# Editing a minibinder against a NIPSNAP domain

A helical tryptophan marks the binding site on the target, a NIPSNAP domain-containing protein from Protostomia. The binder is an 86-residue miniprotein that presents a sheet and its loops. All structures and outcomes here come from computation, not from measurement.

Target: MALSSKETVYEIQFHAVKPEYMEEYINQFSTFQQLMKEKDTGAELVGSFTVEIGDQDEAVHLWSYSGGYPVLNKANTIYRTDADFLEFRKKRNMMLRSRRNQILLAFSFWPPIQPREPSHIYELRTYTLKPGTMYEWGNCWAKGIKYRQYNNEPVAGFFSQIGDLSRCEHIWAYKDLQTRKETREAAWNRPGWDECVSYTVPLIRHMKSRILIPTPFSPLQ

Starting binder: GTRRRKVNVREGDITVYQLVRQYDEDENIERVAVLFRYRGKKYVVVAIIDADDPDLDLRASFSLTDGVDDDLLERVARIARRILRR

Structure prediction before any mutation:
Amino acid sequence: MALSSKETVYEIQFHAVKPEYMEEYINQFSTFQQLMKEKDTGAELVGSFTVEIGDQDEAVHLWSYSGGYPVLNKANTIYRTDADFLEFRKKRNMMLRSRRNQILLAFSFWPPIQPREPSHIYELRTYTLKPGTMYEWGNCWAKGIKYRQYNNEPVAGFFSQIGDLSRCEHIWAYKDLQTRKETREAAWNRPGWDECVSYTVPLIRHMKSRILIPTPFSPLQ
Amino acid sequence: GTRRRKVNVREGDITVYQLVRQYDEDENIERVAVLFRYRGKKYVVVAIIDADDPDLDLRASFSLTDGVDDDLLERVARIARRILRR
Repeated sequence: MALSSKETVYEIQFHAVKPEYMEEYINQFSTFQQLMKEKDTGAELVGSFTVEIGDQDEAVHLWSYSGGYPVLNKANTIYRTDADFLEFRKKRNMMLRSRRNQILLAFSFWPPIQPREPSHIYELRTYTLKPGTMYEWGNCWAKGIKYRQYNNEPVAGFFSQIGDLSRCEHIWAYKDLQTRKETREAAWNRPGWDECVSYTVPLIRHMKSRILIPTPFSPLQ
Repeated sequence: GTRRRKVNVREGDITVYQLVRQYDEDENIERVAVLFRYRGKKYVVVAIIDADDPDLDLRASFSLTDGVDDDLLERVARIARRILRR
């Protein structure tokens, strides 16, 4: 099985925001994402979030670049040279403690990103795997993802191409934290889920969970 | 690579039914997923062993499932070490 069957590349951005600036930062990012469309960069915002539990005072943004690296190059060129983006970066940089990003590909076995009714919470699970085991991870999850699908909980699954290597980002949606608990527990009643866990867990060097709340302008609500 | 061992080892109300070992050559450790039943529910814990330790003493252990206190974790780790020595 091929790990990815699409040419689209994704970018996930992590912005550590000074707490006193979070409200202004979100307002400015709302304007910025509109500028990305107005300037015809080819970048599309897929989701935009703040972290409720985990690395608090952090915003997480997911972008897609349909057409792959040529589109990413176009977007980056416009972003680096356009005066309006220069002004945005000056304001944004004053509001951040730090920022980092990664370029990702989507796993072929993850369901396509789909709209859903508003008022979900999201969970971003970040896995750093033993190098050389991404194919094993993908194969196990391809067989096991069905055990975690009850009400469209799988949102997206990615693996890194540039940035922190041997890294996966899995996104899940739930009504609330109690539903998350119940859904995750229910998987253990399905034959085969324990086998999936038994083959994937030993590959993990480090893992992290963040509970995400969509920003008002996020396409994923 | 990954090595799977299906078992059926009972000690009291614990039944260990599978171990999965993954050697990490960069860190020179083995991560061992230990799957067990306890009071009708399934659990997984991870035991970390230095790869060259002849006594299989744990460097660390932790649970990935809720409901495993330190006493249960220690009991499961003992069972897992006994299995690995065989």

That tryptophan, W188, lies near the target's helical V197, V201 and P202. D194 and E195 supply negative charge, and K130 and R205 positive charge. Residues numbered 130 and above belong to the target, and all lower numbers to the binder. Each round edits the parent sequence, the best design so far.

## Round 1: E27D, L35I, L64V

Loop residue E27 pairs with R205, L35 in the sheet lies against D194 and S198, and loop residue L64 meets V201 and M207. If these edits are introduced, binding is predicted to weaken. The variant cannot be placed reliably, so contacts offer no explanation. The parent stays.

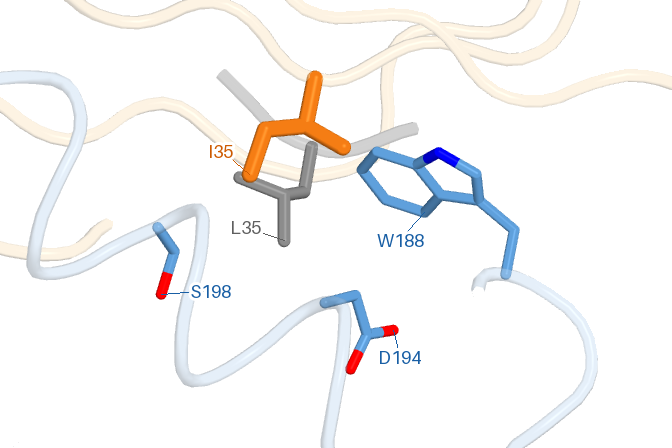
L35I beside W188, D194 and S198, with the old side chain gray, the new one orange and target residues blue. Throughout, dashed lines are the polar contacts of just the one model drawn; the discussion ignores those that don't recur across predictions.

## Round 2: Q22Y, D24R, V44L

All are strand positions: Q22 touches P202 and L203, D24 meets K130 and pairs with R205, and V44 contacts W188 and V197. Predicted binding after these edits improves, and this becomes the parent sequence.

In a shifted pose, Y22 covers V201 and P202, L44 keeps the valine's partners, and F62 reaches M207. R24 hydrogen-bonds to the R205 backbone despite their like charges. Added hydrophobic contact may outweigh the lost salt bridges to R205.

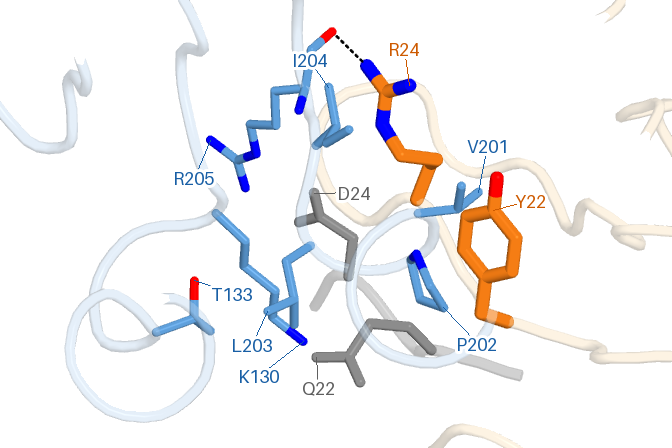
Q22Y and D24R near K130, V201, P202, L203 and R205.

## Round 3: Y22R, S61H, L64I

Y22 rests on V201 and P202, strand residue S61 has no stable partner, and L64 meets V201 and M207. Carrying these edits, the binder is greatly impaired in predicted binding, and the parent stays.

R22 forms a salt bridge with E136, but the pose moves, R24 loses its hold on R205, and I64 retains only V201. Arginines at both 22 and 24 may be too much positive charge near K130 and R205.

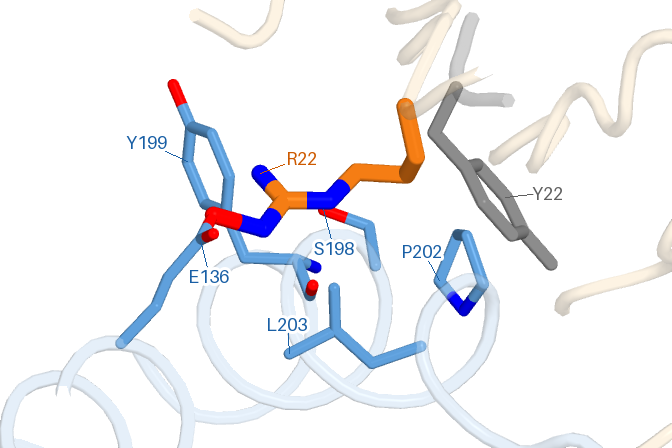
Y22R near E136, Y199, P202 and L203, with the old binder laid onto the new pose.

## Round 4: Y22R, R24D, A60P

Y22 again starts on V201 and P202, R24 holds the R205 backbone, and strand residue A60 has no lasting contact. This variant is predicted to bind better and becomes the parent.

The pose shifts. R22 pairs with E136 while lying along P202 and L203, D24 restores the R205 salt bridge, and R4 engages E195 and Y199. P60 stays off the target. The contrast with round 3 suggests that R22 works best with an acidic neighbor, although other edits also differ.

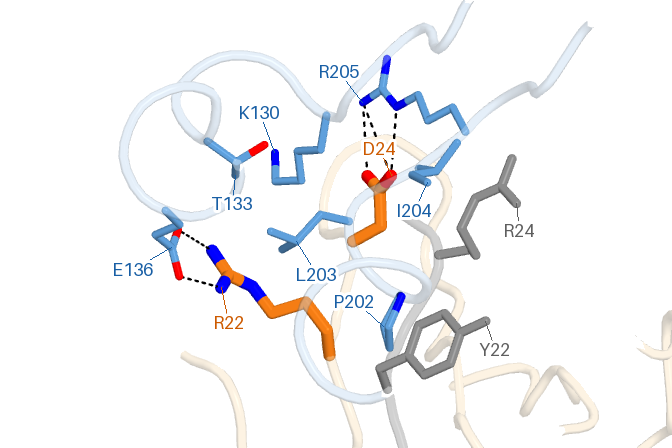
Y22R and R24D among K130, E136, P202, L203 and R205.

## Round 5: R22A, A33I, L44I

R22 spans E136, P202 and L203. In the sheet, A33 faces S198 and P202, and L44 touches W188, V197 and S198. With these edits, binding is expected to weaken sharply, so they are discarded.

A22 keeps only P202, I33 trades S198 for V201, and I44 loses S198. R4 also releases E195 and Y199. The lost salt bridges are a plausible cause.

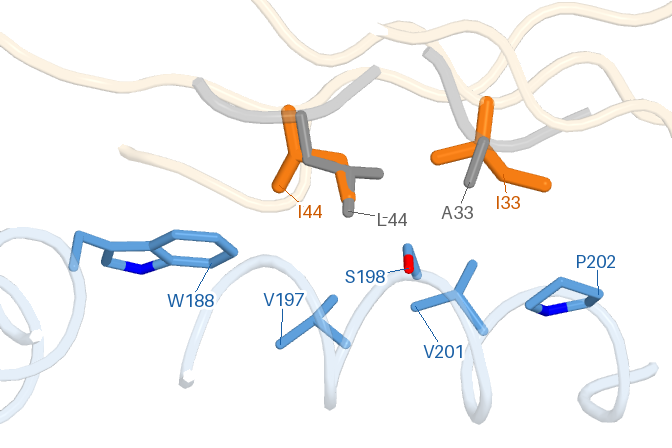
L44I and A33I against W188, V197, S198, V201 and P202.

## Round 6: R4A, R22P, K42R

These strand residues each form a salt bridge: R4 with E195, R22 with E136 and K42 with D194. Modelled binding after the edits deteriorates greatly, and the parent stays.

No dependable pose emerges. Removing the arginines probably costs charge pairing, and proline may also distort the strand.

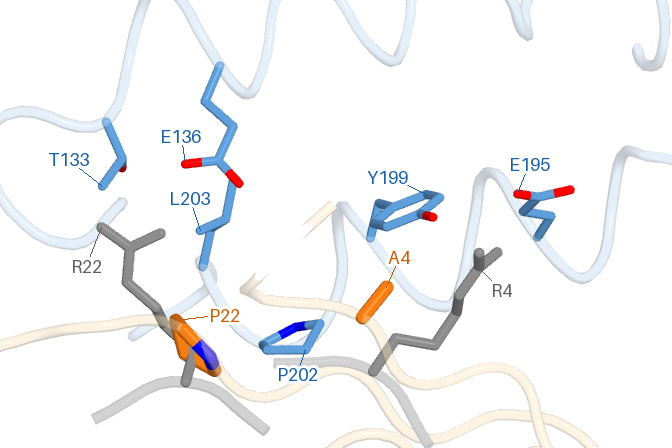
R22P and R4A near E136, E195, Y199, P202 and L203.

## Round 7: Y17L, Y23F, E25D

Strand residue Y17 hydrogen-bonds to D194, Y23 grazes K130, and loop residue E25 pairs with K130. With these edits, the binder falls below the parent sequence in predicted binding and is set aside.

F23 and D25 preserve their predecessors' contacts, whereas L17, lacking a hydroxyl, loses D194. That hydrogen bond is the likeliest cost.

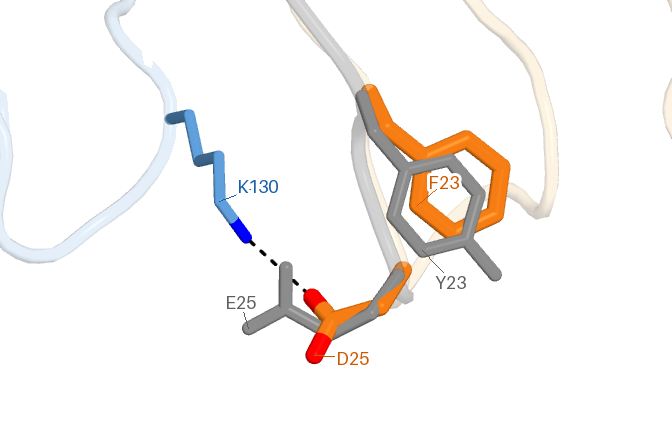
E25D and Y23F beside K130.

## Round 8: T2S, R22K, F62L

T2, near the N-terminus, touches Y199, R22 spans E136, P202 and L203, and strand residue F62 contacts M207. The variant is predicted to bind far worse, and the parent stays.

K22 keeps the arginine's main partners, S2 exchanges Y199 for a hydrogen bond to E136, and L62 leaves M207. Reduced packing may contribute, but these changes do not readily explain so large a drop.

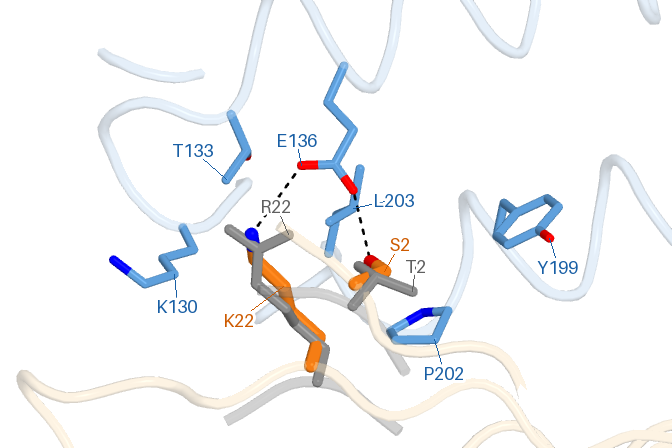
R22K and T2S near E136, Y199, P202 and L203.

## Round 9: L35I, L64F, D66T

L35 touches W188, D194 and S198, L64 meets V197, V201 and M207, and loop residue D66 sits near the like-charged E185. If these edits are made, predicted binding weakens greatly, so none is kept.

T66 removes the repulsion, but I35 loses W188, F64 loses M207, and Y17 releases D194. The altered side-chain shapes may fit this hydrophobic patch poorly.

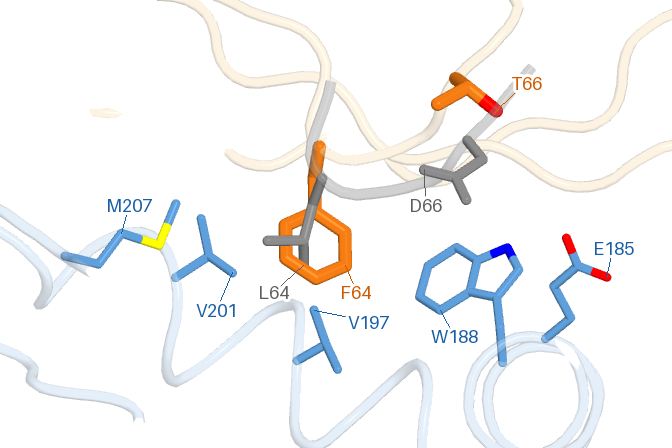
L64F and D66T near E185, W188, V197, V201 and M207.

## Round 10: T2M, E25W, D26Y

T2 touches Y199, while loop residues E25 and D26 pair with K130 and R205, respectively. Computed binding after these edits deteriorates sharply, and the parent stays.

M2 reaches E136 and Y199, and Y26 meets P131, but W25 finds no stable partner. D24 switches its salt bridge from R205 to K130. Aromatic rings appear to be poor substitutes for acids at this basic edge.

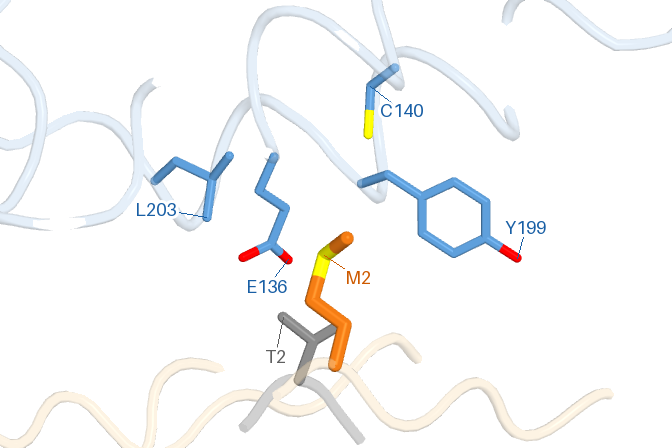
T2M among E136, C140, Y199 and L203.

## Round 11: R4L, Q18I, L35A

R4 engages E195 and Y199, strand residue Q18 hydrogen-bonds to S198, and L35 touches W188, D194 and S198. Carrying these edits, the binder is severely impaired in predicted binding and is discarded.

Its position on the target is unresolved. L4 and I18 cannot make side-chain hydrogen bonds, and A35 offers less packing surface, so any of them could contribute.

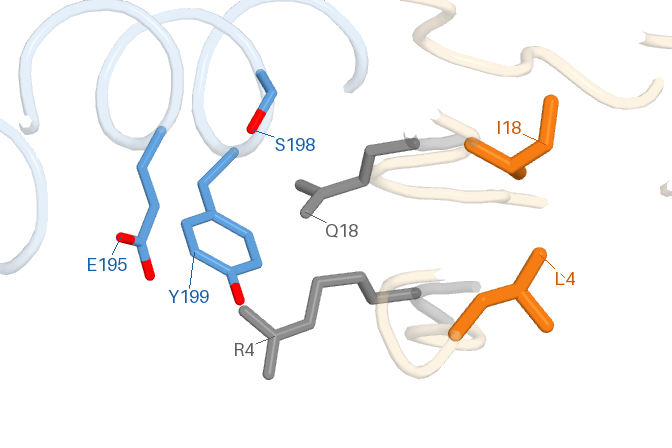
R4L and Q18I beside E195, S198 and Y199.

## Round 12: V46A, L64I

Strand residue V46 only brushes V201, and L64 meets V197, V201 and M207. This variant is predicted to bind better and becomes the parent sequence.

A46 remains marginal, I64 touches only V201, and L44 gains contact with V201. The smaller alanine may let its neighbors settle, but the contacts do not clearly explain the gain.

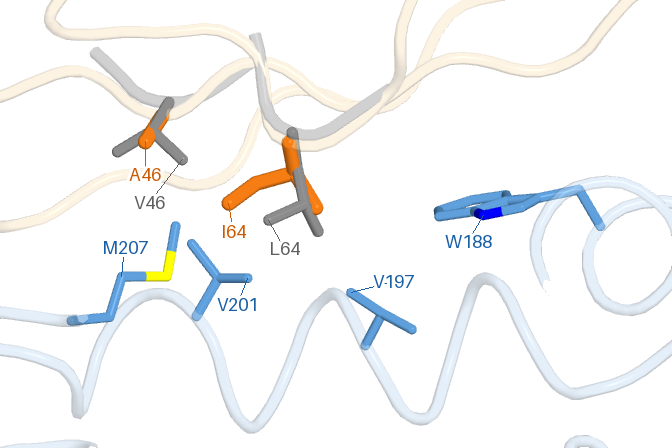
L64I and V46A near W188, V197, V201 and M207.

## Round 13: S61H, F62L, D71E

F62 contacts M207, while S61 and helix residue D71 have no stable target partners. If these edits are introduced, binding is expected to stay about the same. The parent stays.

H61 and E71 remain unengaged, and L62 skims M207. The ring seems dispensable here, which hints that T2S or R22K mattered more in round 8.

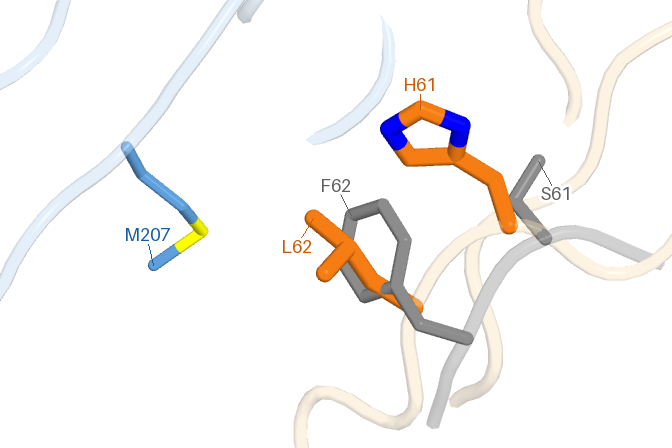
F62L and S61H near M207.

## Round 14: D24E, R31G

D24 meets K130 and pairs with R205. Strand residue R31 lies against P202 and the like-charged R205 and hydrogen-bonds to the I204 backbone. Predicted binding after these edits deteriorates greatly, and the parent stays.

E24 and G31 make only glancing contacts, and E25 and D26 lose their salt bridges. R31's packing and hydrogen bond may outweigh its repulsion, though the longer E24 could also disturb the loop.

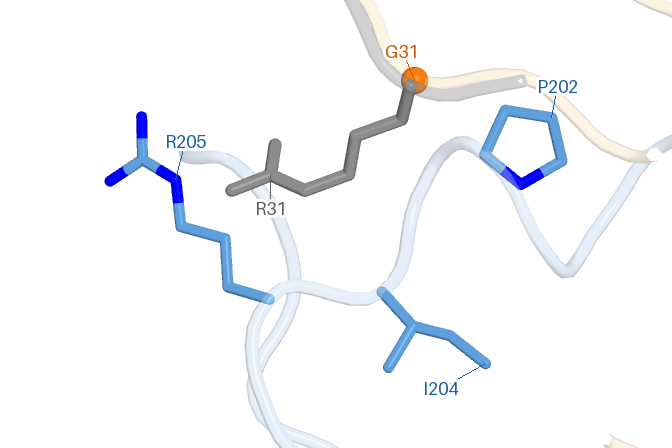
R31G beside P202, I204 and R205.

## Round 15: V20D, A46L

Strand residue V20 lies against S198 and Y199, and A46 brushes V201. Carrying these edits, the binder is essentially unchanged in predicted binding, so the parent stays.

D20 hydrogen-bonds to S198 as Q18 lets go of it, and L46 makes fuller contact with V201. Gains and losses appear to cancel.

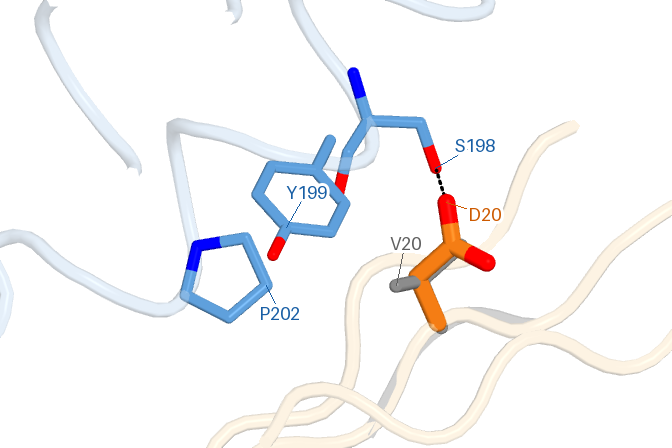
V20D near S198, Y199 and P202.

## The final design and the target's preferences

The best design comes from round 12 and carries Q22R, V44L, V46A, A60P and L64I. It is predicted to bind far better than the start, with a confidently modelled interface.

Final binder: GTRRRKVNVREGDITVYQLVRRYDEDENIERVAVLFRYRGKKYLVAAIIDADDPDLDLRPSFSITDGVDDDLLERVARIARRILRR

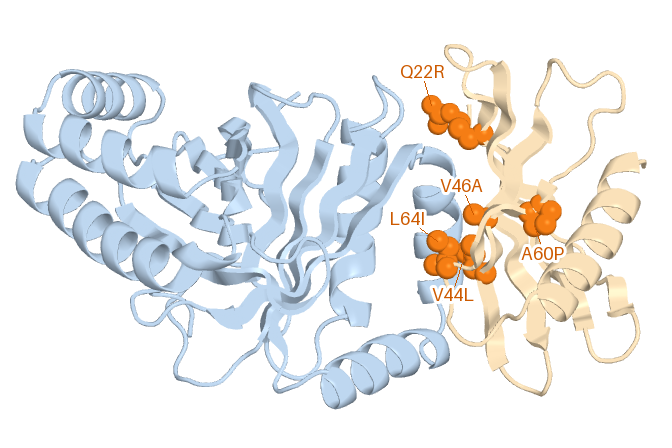
The final complex, with the target pale blue, the binder pale orange and side chains changed from the start as orange spheres.

Because edits came in groups, individual roles remain inferences. The predictions favor arginine at binder position 22, spanning the target's E136, P202 and L203, together with an acidic run from D24 to E27 facing K130 and R205. R31 adds packing and a backbone hydrogen bond. Along the target's helix, they favor R4 toward E195 and Y199, Y17 and K42 toward D194, and leucines at 35 and 44 against W188. A46 with I64 suits the region around V201, while positions 20, 46, 61, 62 and 71 tolerate some change.

The predictions disfavor combinations that remove R4 or R31, replace R22 with alanine, proline or lysine, exchange the loop acids for aromatics, or substitute L35.